The target is a putative nucleic acid-binding protein containing a PIN domain, from Hyphomicrobiales.

Target sequence: MKVLADTSIWIDHFRRTDGRLAGLLDHGDIVIHPFVIGELLLGRVSKASDMLDELNLLPKATIASNSEVLEFIVKRKLSGLGIGCVDAHLLASTMLTVEATIWTRDKRLLAAARSLKLAADIQ

Starting nanobody sequence: EVQLLESGGGLVQPGGSLRLSCAASGRTDRVIIMAWFRQAPGKERELVSEILLAGNADYADSVKGRFTISRDNSKNTLYLQMNSLKPEDTAVYYCNAIRMSASGDIDYWGQGTLVTVSS

Predicted structure:
């Protein structure tokens, strides 16, 4: 089982190490999305190049294209749920990634992930 | 394109078991959902079960607890384990795959495999 951790999970981990994320990383069960990398880099004051290098070592999610995500938003009725465009990209890419679920602490993204049966079984 | 080939159908007595297989080939890299449908004589095609790449599955109420869908991603193969078979399970079973695309989801279908449950 692969887990795509969203930006909220990574931010919390950088503030206070999360043993669950660390365990998944050690077992090679974390996949990363380029948009999560981008959001993390934009939040950096320094050492962004080091962070990019480290995150690029992780296995990548299968990436949904912009056009695929637009169709996905309409087909899966994601409008009005209070999630952002990056969130929609993460959900679509999770559905495309073999044996993957999404892990988030954002309540609205979690609800959307659950409705799509993509939510990881992690607190 | 995605090609789907079903196998494993046959004649079985009530209470028996069968395992259906569906081999997928071609452009399988963007297939997000695989499913089994069935069509009994004189009836419309109906969803039996579907499964996501994550392994999360749904079942029609009529087969829940008796049928198990699974997929082997390394072999690009979908399975349906059918236990406690009943005469009403008699149908042609079709493999279905849904491929994500820039123009919307694309459905692909196999030719079907016949399951006959008869005493």

All structures and binding effects here are model predictions, and experiments might show something different.

## Candidate 1: Ile98

With isoleucine 98 to aspartate in CDR3, the binder's predicted affinity stays about where it was. Ile98 has no stable contact, whereas aspartate forms salt bridges with target Lys75 and Arg76. Binder Ala102 and Asp105 also gain packing against target Ser67 and Lys75, respectively. These additions bring no clear benefit, perhaps because stripping water from the charges offsets their attraction. The starting design remains the template, the best design so far and the basis for the next candidate.

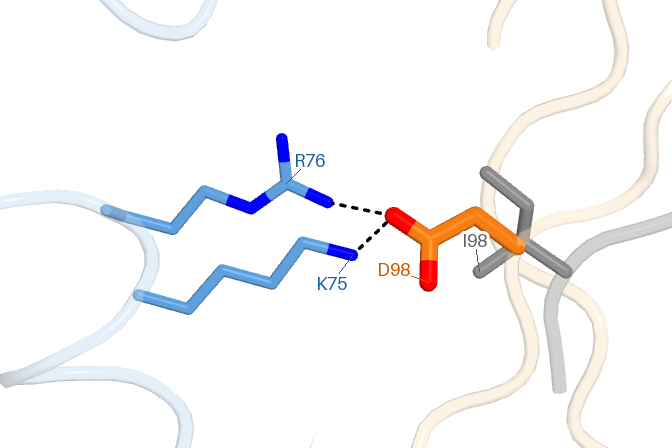
Isoleucine 98 to aspartate beside target Lys75 and Arg76, with the old side chain gray, the new one orange and target residues blue. Dashes in these pictures mark polar contacts in a single prediction; the discussion ignores those that don't recur across predictions.

## Candidate 2: Ser101

Serine 101 to arginine in CDR3 is expected to leave the binder holding the target far less tightly. Serine only grazes target Glu68 and Glu71. Although arginine seems a natural partner for these acids, the candidate has no reliable bound arrangement, so the template keeps serine.

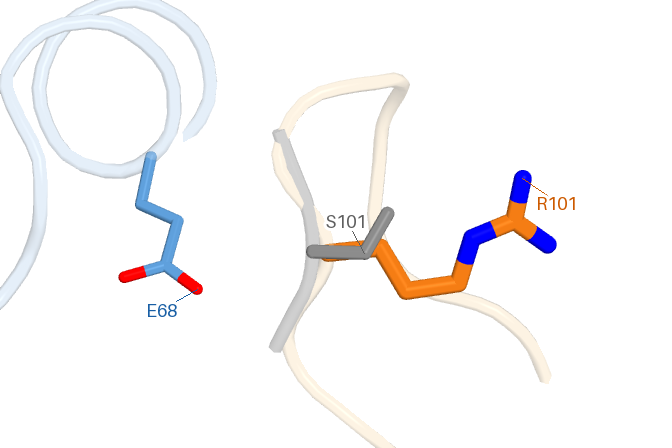
Serine 101 to arginine near target Glu68.

## Candidate 3: Ser101

Under the serine 101 to tyrosine variant, interaction with the target is predicted to be strongly disfavoured. Serine's light touch on the target glutamates again gives way to an uncertain complex. Arginine and tyrosine differ in chemistry but share bulk, suggesting that space here is limited. Serine stays.

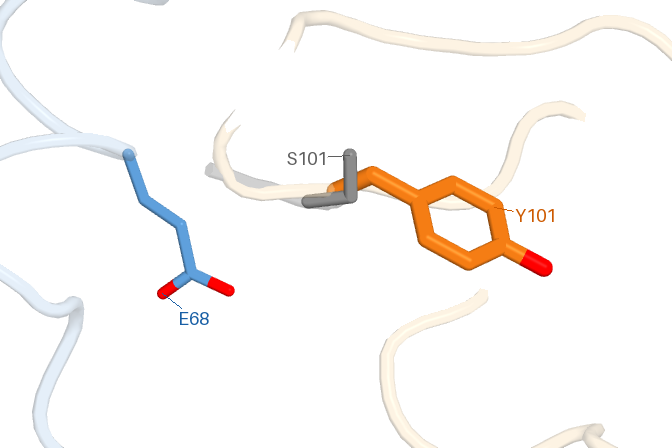
Serine 101 to tyrosine near target Glu68.

## Candidate 4: Arg30 and Leu53

With arginine 30 to valine in CDR1 and leucine 53 to valine in CDR2, computed affinity falls sharply. In the template, Arg30 hydrogen-bonds to the backbone of target Ile63, forms a salt bridge with Glu68 and rests against Leu96. Binder Leu53 lies against target Leu96 and Val98 and shares a backbone hydrogen bond with Glu99.

The candidate cannot be placed on the target with confidence. Losing arginine's reach and charge is a plausible cause, but the two replacements cannot be separated. Neither is kept.

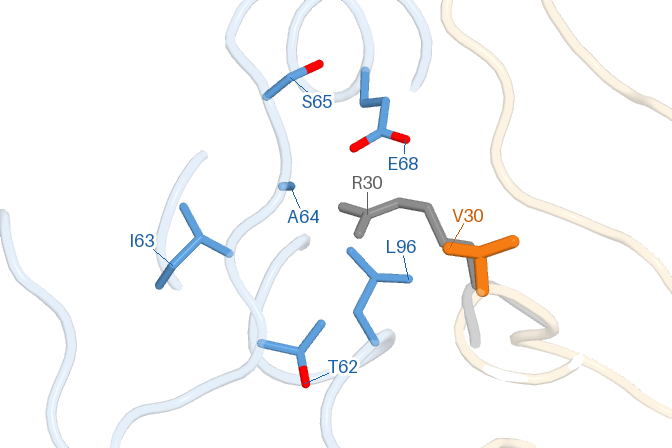
Arginine 30 to valine, overlaid on the template's pose, with target Ile63, Glu68 and Leu96.

## Candidate 5: Ala102

Alanine 102 to tyrosine in CDR3 is predicted to loosen binding. Alanine brushes target Ser67, Glu68 and Glu71. Tyrosine settles against Ser67, and binder Arg30 gains packing with target Glu68. These added contacts do not explain the decline, and the template is unchanged.

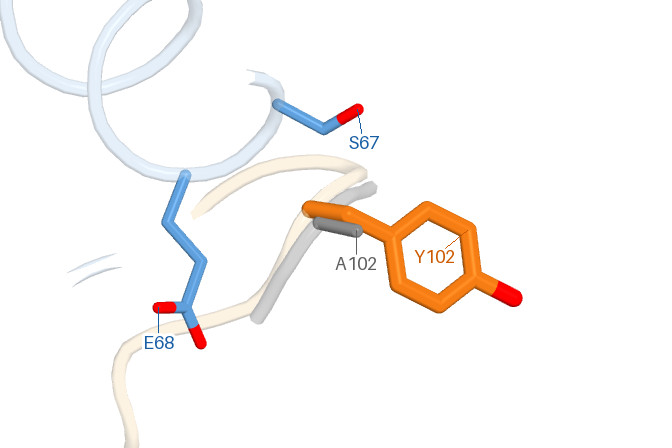
Alanine 102 to tyrosine beside target Ser67 and Glu68.

## Candidate 6: Leu53 and Ala102

When leucine 53 to phenylalanine is paired with alanine 102 to serine, the modelled interaction is disfavoured. Phenylalanine preserves leucine's contacts and adds target Thr97, while serine rests against target Ser67. Binder Arg30 and Asp105 gain packing with target Glu68 and Lys75, respectively. More contact again fails to mean a better design, and the pair does not reveal which replacement is responsible. Both are set aside.

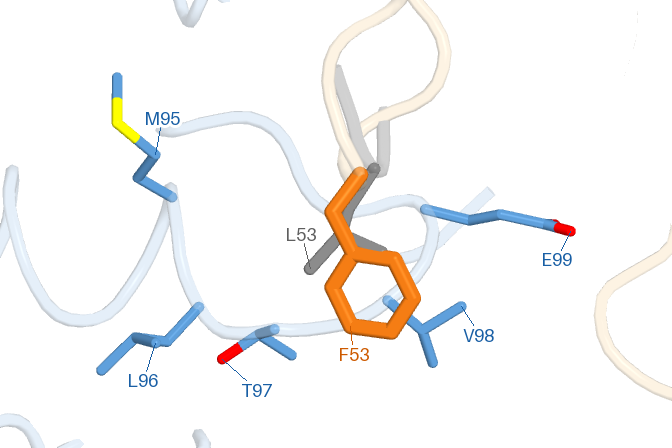
Leucine 53 to phenylalanine beside the target stretch from Met95 to Glu99.

## Candidate 7: Leu53

With leucine 53 to arginine, predicted affinity rises. Arginine retains leucine's contact with target Val98 but exchanges packing against Leu96 for a hydrogen bond to its backbone. The backbone bond to target Glu99 is not seen in this model.

Target Leu96 lies at the end of a helix, where backbone carbonyls often lack partners. Arginine probably suits this spot because its tip can donate hydrogen bonds while its hydrocarbon stem still packs. This candidate becomes the template.

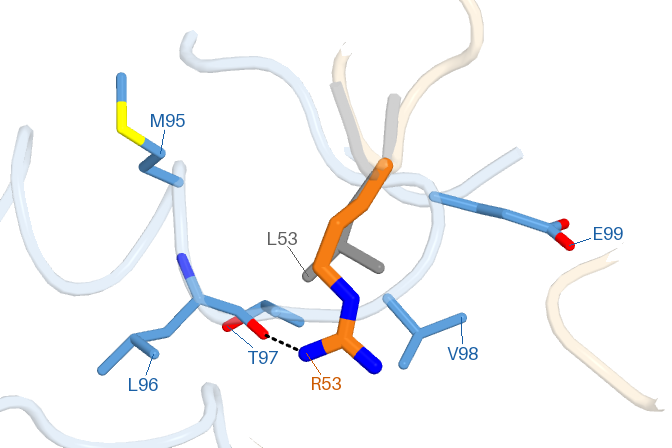
Leucine 53 to arginine with target Leu96, Val98 and Glu99.

## Candidate 8: Ala54

Alanine 54 to tyrosine in CDR2 is expected to leave binding much weaker. Alanine's methyl group sits against target Glu99, whereas the tyrosine candidate yields no dependable complex. The ring may be too large for a loop lying so close to the target. Ala54 stays.

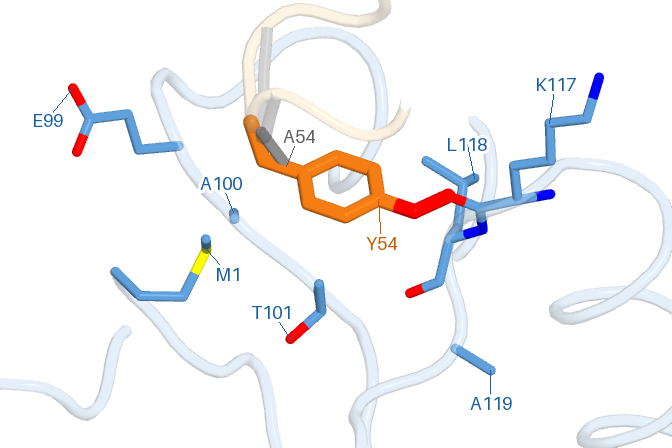
Alanine 54 to tyrosine with target Glu99, Ala100, Lys117 and their neighbours.

## Candidate 9: Ile33

Under the isoleucine 33 to glutamate variant in CDR1, the computed interaction is heavily disfavoured. Isoleucine scarcely reaches target Arg76, while glutamate forms a salt bridge with it, so the contacts do not account for the loss. Possibly isoleucine supports the binder's own loops in a way that a charged residue cannot. The template keeps Ile33.

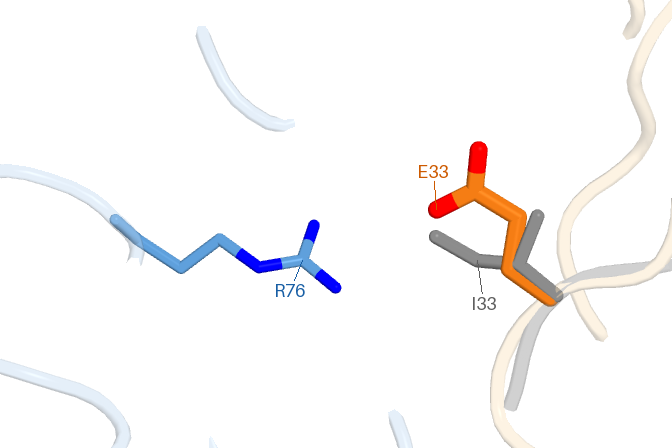
Isoleucine 33 to glutamate beside target Arg76.

## Candidate 10: Leu52

With leucine 52 to asparagine in CDR2, modelled affinity rises. In the template, leucine lies against target Lys117 and Leu118. Asparagine instead hydrogen-bonds to the backbone of Lys117, and binder Ala54 loses its packing with target Glu99. A small amide that satisfies a backbone group appears to be worth more here than the lost packing. Asn52 joins Arg53 in the template.

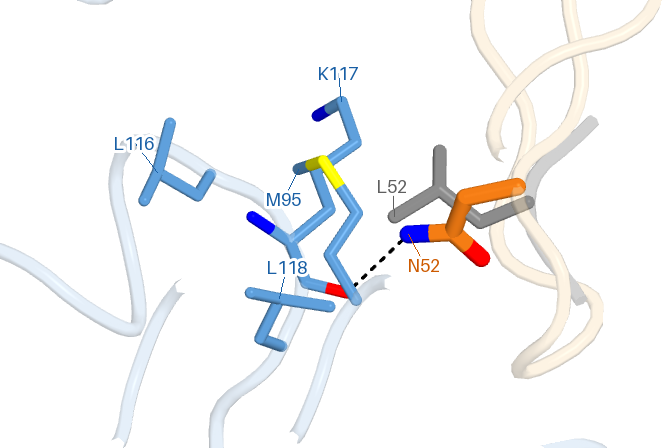
Leucine 52 to asparagine with target Met95, Leu116, Lys117 and Leu118.

## Candidate 11: Ala102

Alanine 102 to serine, on its own, is predicted to leave binding about as tight as before. Both residues only skim target Ser67, Glu68 and Glu71, so the added hydroxyl apparently finds no steady partner. The template is unchanged.

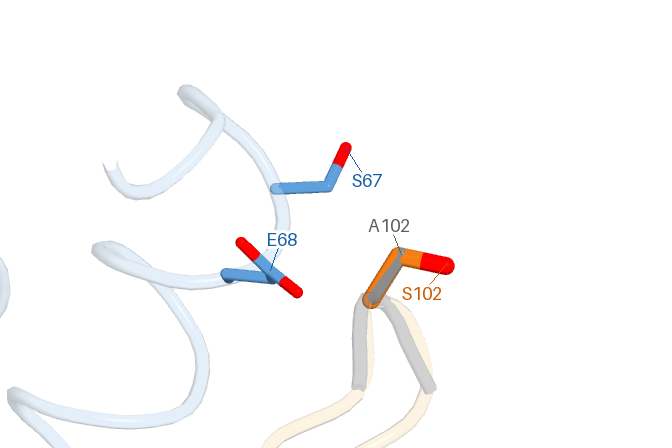
Alanine 102 to serine near target Ser67 and Glu68.

## Candidate 12: Ile98

With isoleucine 98 to aspartate on the current template, the modelled interaction is essentially unaffected. Where isoleucine has no lasting contact, aspartate again pairs with target Lys75 and Arg76. Binder Asn52 also gains a hydrogen bond to the backbone of target Leu116. These salt bridges have now brought no clear gain in two backgrounds, and Ile98 stays.

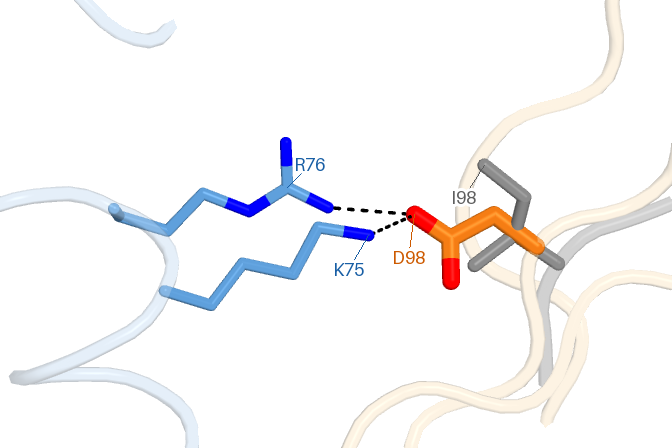
Isoleucine 98 to aspartate with target Lys75 and Arg76.

## Candidate 13: Ser103

With serine 103 to arginine in CDR3, predicted affinity holds roughly steady. Arginine, like serine, makes only glancing contact with target Glu71. A nearby opposite charge seems to offer little unless the side chains actually pair. The replacement is not kept.

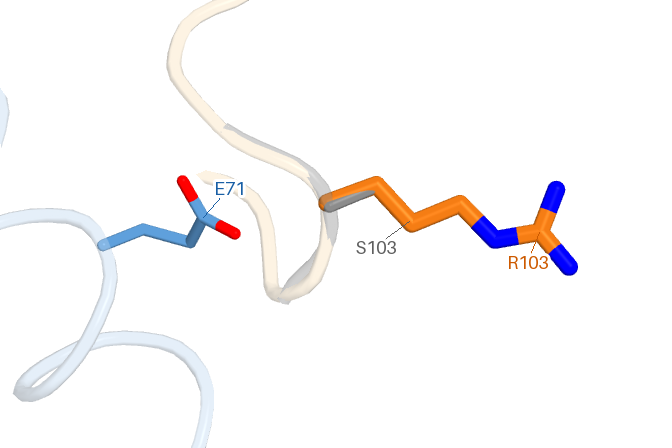
Serine 103 to arginine near target Glu71.

## Candidate 14: Asp58

Aspartate 58 to tryptophan in CDR2 is expected to leave the binder attached about as tightly. Aspartate leans against target Lys117, although their salt bridge in the starting design is absent from this template. Tryptophan leans against the same lysine, suggesting that this contact tolerates quite different side chains. Asp58 stays.

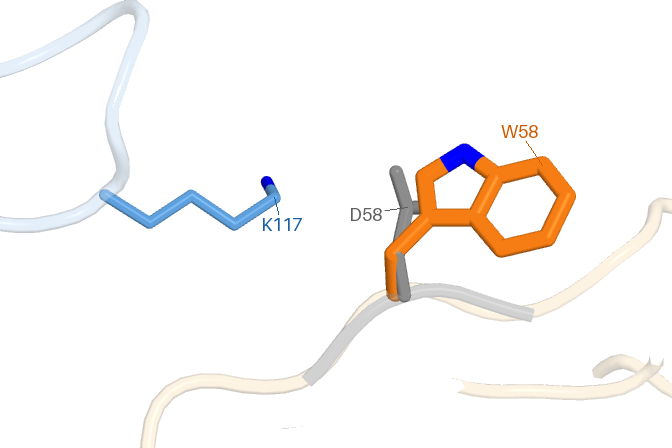
Aspartate 58 to tryptophan beside target Lys117.

## Candidate 15: Asn56 and Ala102

Under the variant combining asparagine 56 to arginine in CDR2 with alanine 102 to serine, interaction is predicted to be favoured. Asparagine rests against target Lys117 and hydrogen-bonds to its backbone. The longer arginine keeps both contacts and adds a hydrogen bond to the backbone of target Ala119. Binder position 102 still only brushes target Ser67, Glu68 and Glu71.

Because serine alone makes little difference on this same template, arginine is the likelier source of the gain. Both replacements are carried forward.

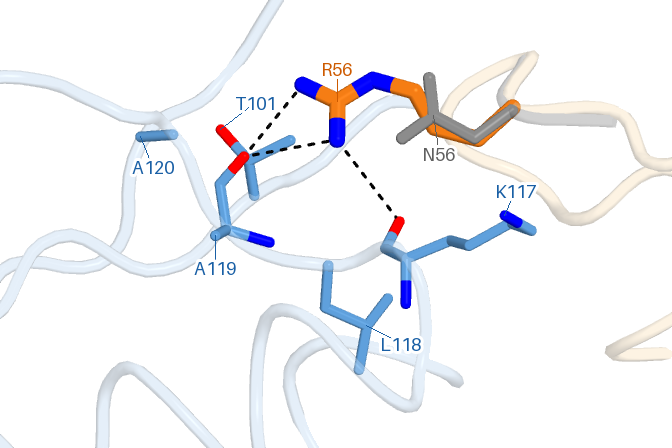
Asparagine 56 to arginine with target Thr101 and Lys117 through Ala120.

## The resulting design

Candidate 15 is the best overall, with predicted binding far better than that of the starting design and a confidently modelled interface. It carries leucine 52 to asparagine, leucine 53 to arginine, asparagine 56 to arginine and alanine 102 to serine.

Final sequence: EVQLLESGGGLVQPGGSLRLSCAASGRTDRVIIMAWFRQAPGKERELVSEINRAGRADYADSVKGRFTISRDNSKNTLYLQMNSLKPEDTAVYYCNAIRMSSSGDIDYWGQGTLVTVSS

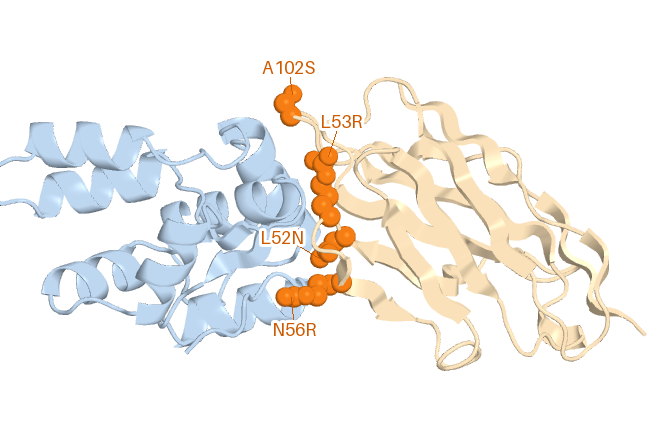
The whole final complex, with the target pale blue, the binder pale orange and side chains that differ from the start as orange spheres.

The predictions favour a binder whose CDR2 offers hydrogen bonds to the target's backbone: Asn52 to target Lys117, Arg53 to target Leu96, and Arg56 to target Lys117 and Ala119. A compact amide suits position 52, and long donors suit 53 and 56. In the final model, Arg53 also contacts target Val98 and shows the backbone bond with Glu99 again.

The rest of the modelled interface is inherited, and mostly not probed by single replacements. Hydrophobic binder residues Ile32 and Met100 together cover target Phe72, Ala92, Met95 and Leu96. Binder Arg30 and Asp105 form salt bridges with target Glu68 and Arg76, while binder Asp58 and framework Asn73 rest against target Lys117 and Val98, respectively.

The predictions favour keeping binder positions 54, 101 and 102 small, and avoiding both glutamate at 33 and the valine pair at 30 and 53. New charges at 98 or 103 offer no clear advantage, and no candidate with an added aromatic ring improves on its template. On this target, the predicted gains come with polar side chains that reach the backbone.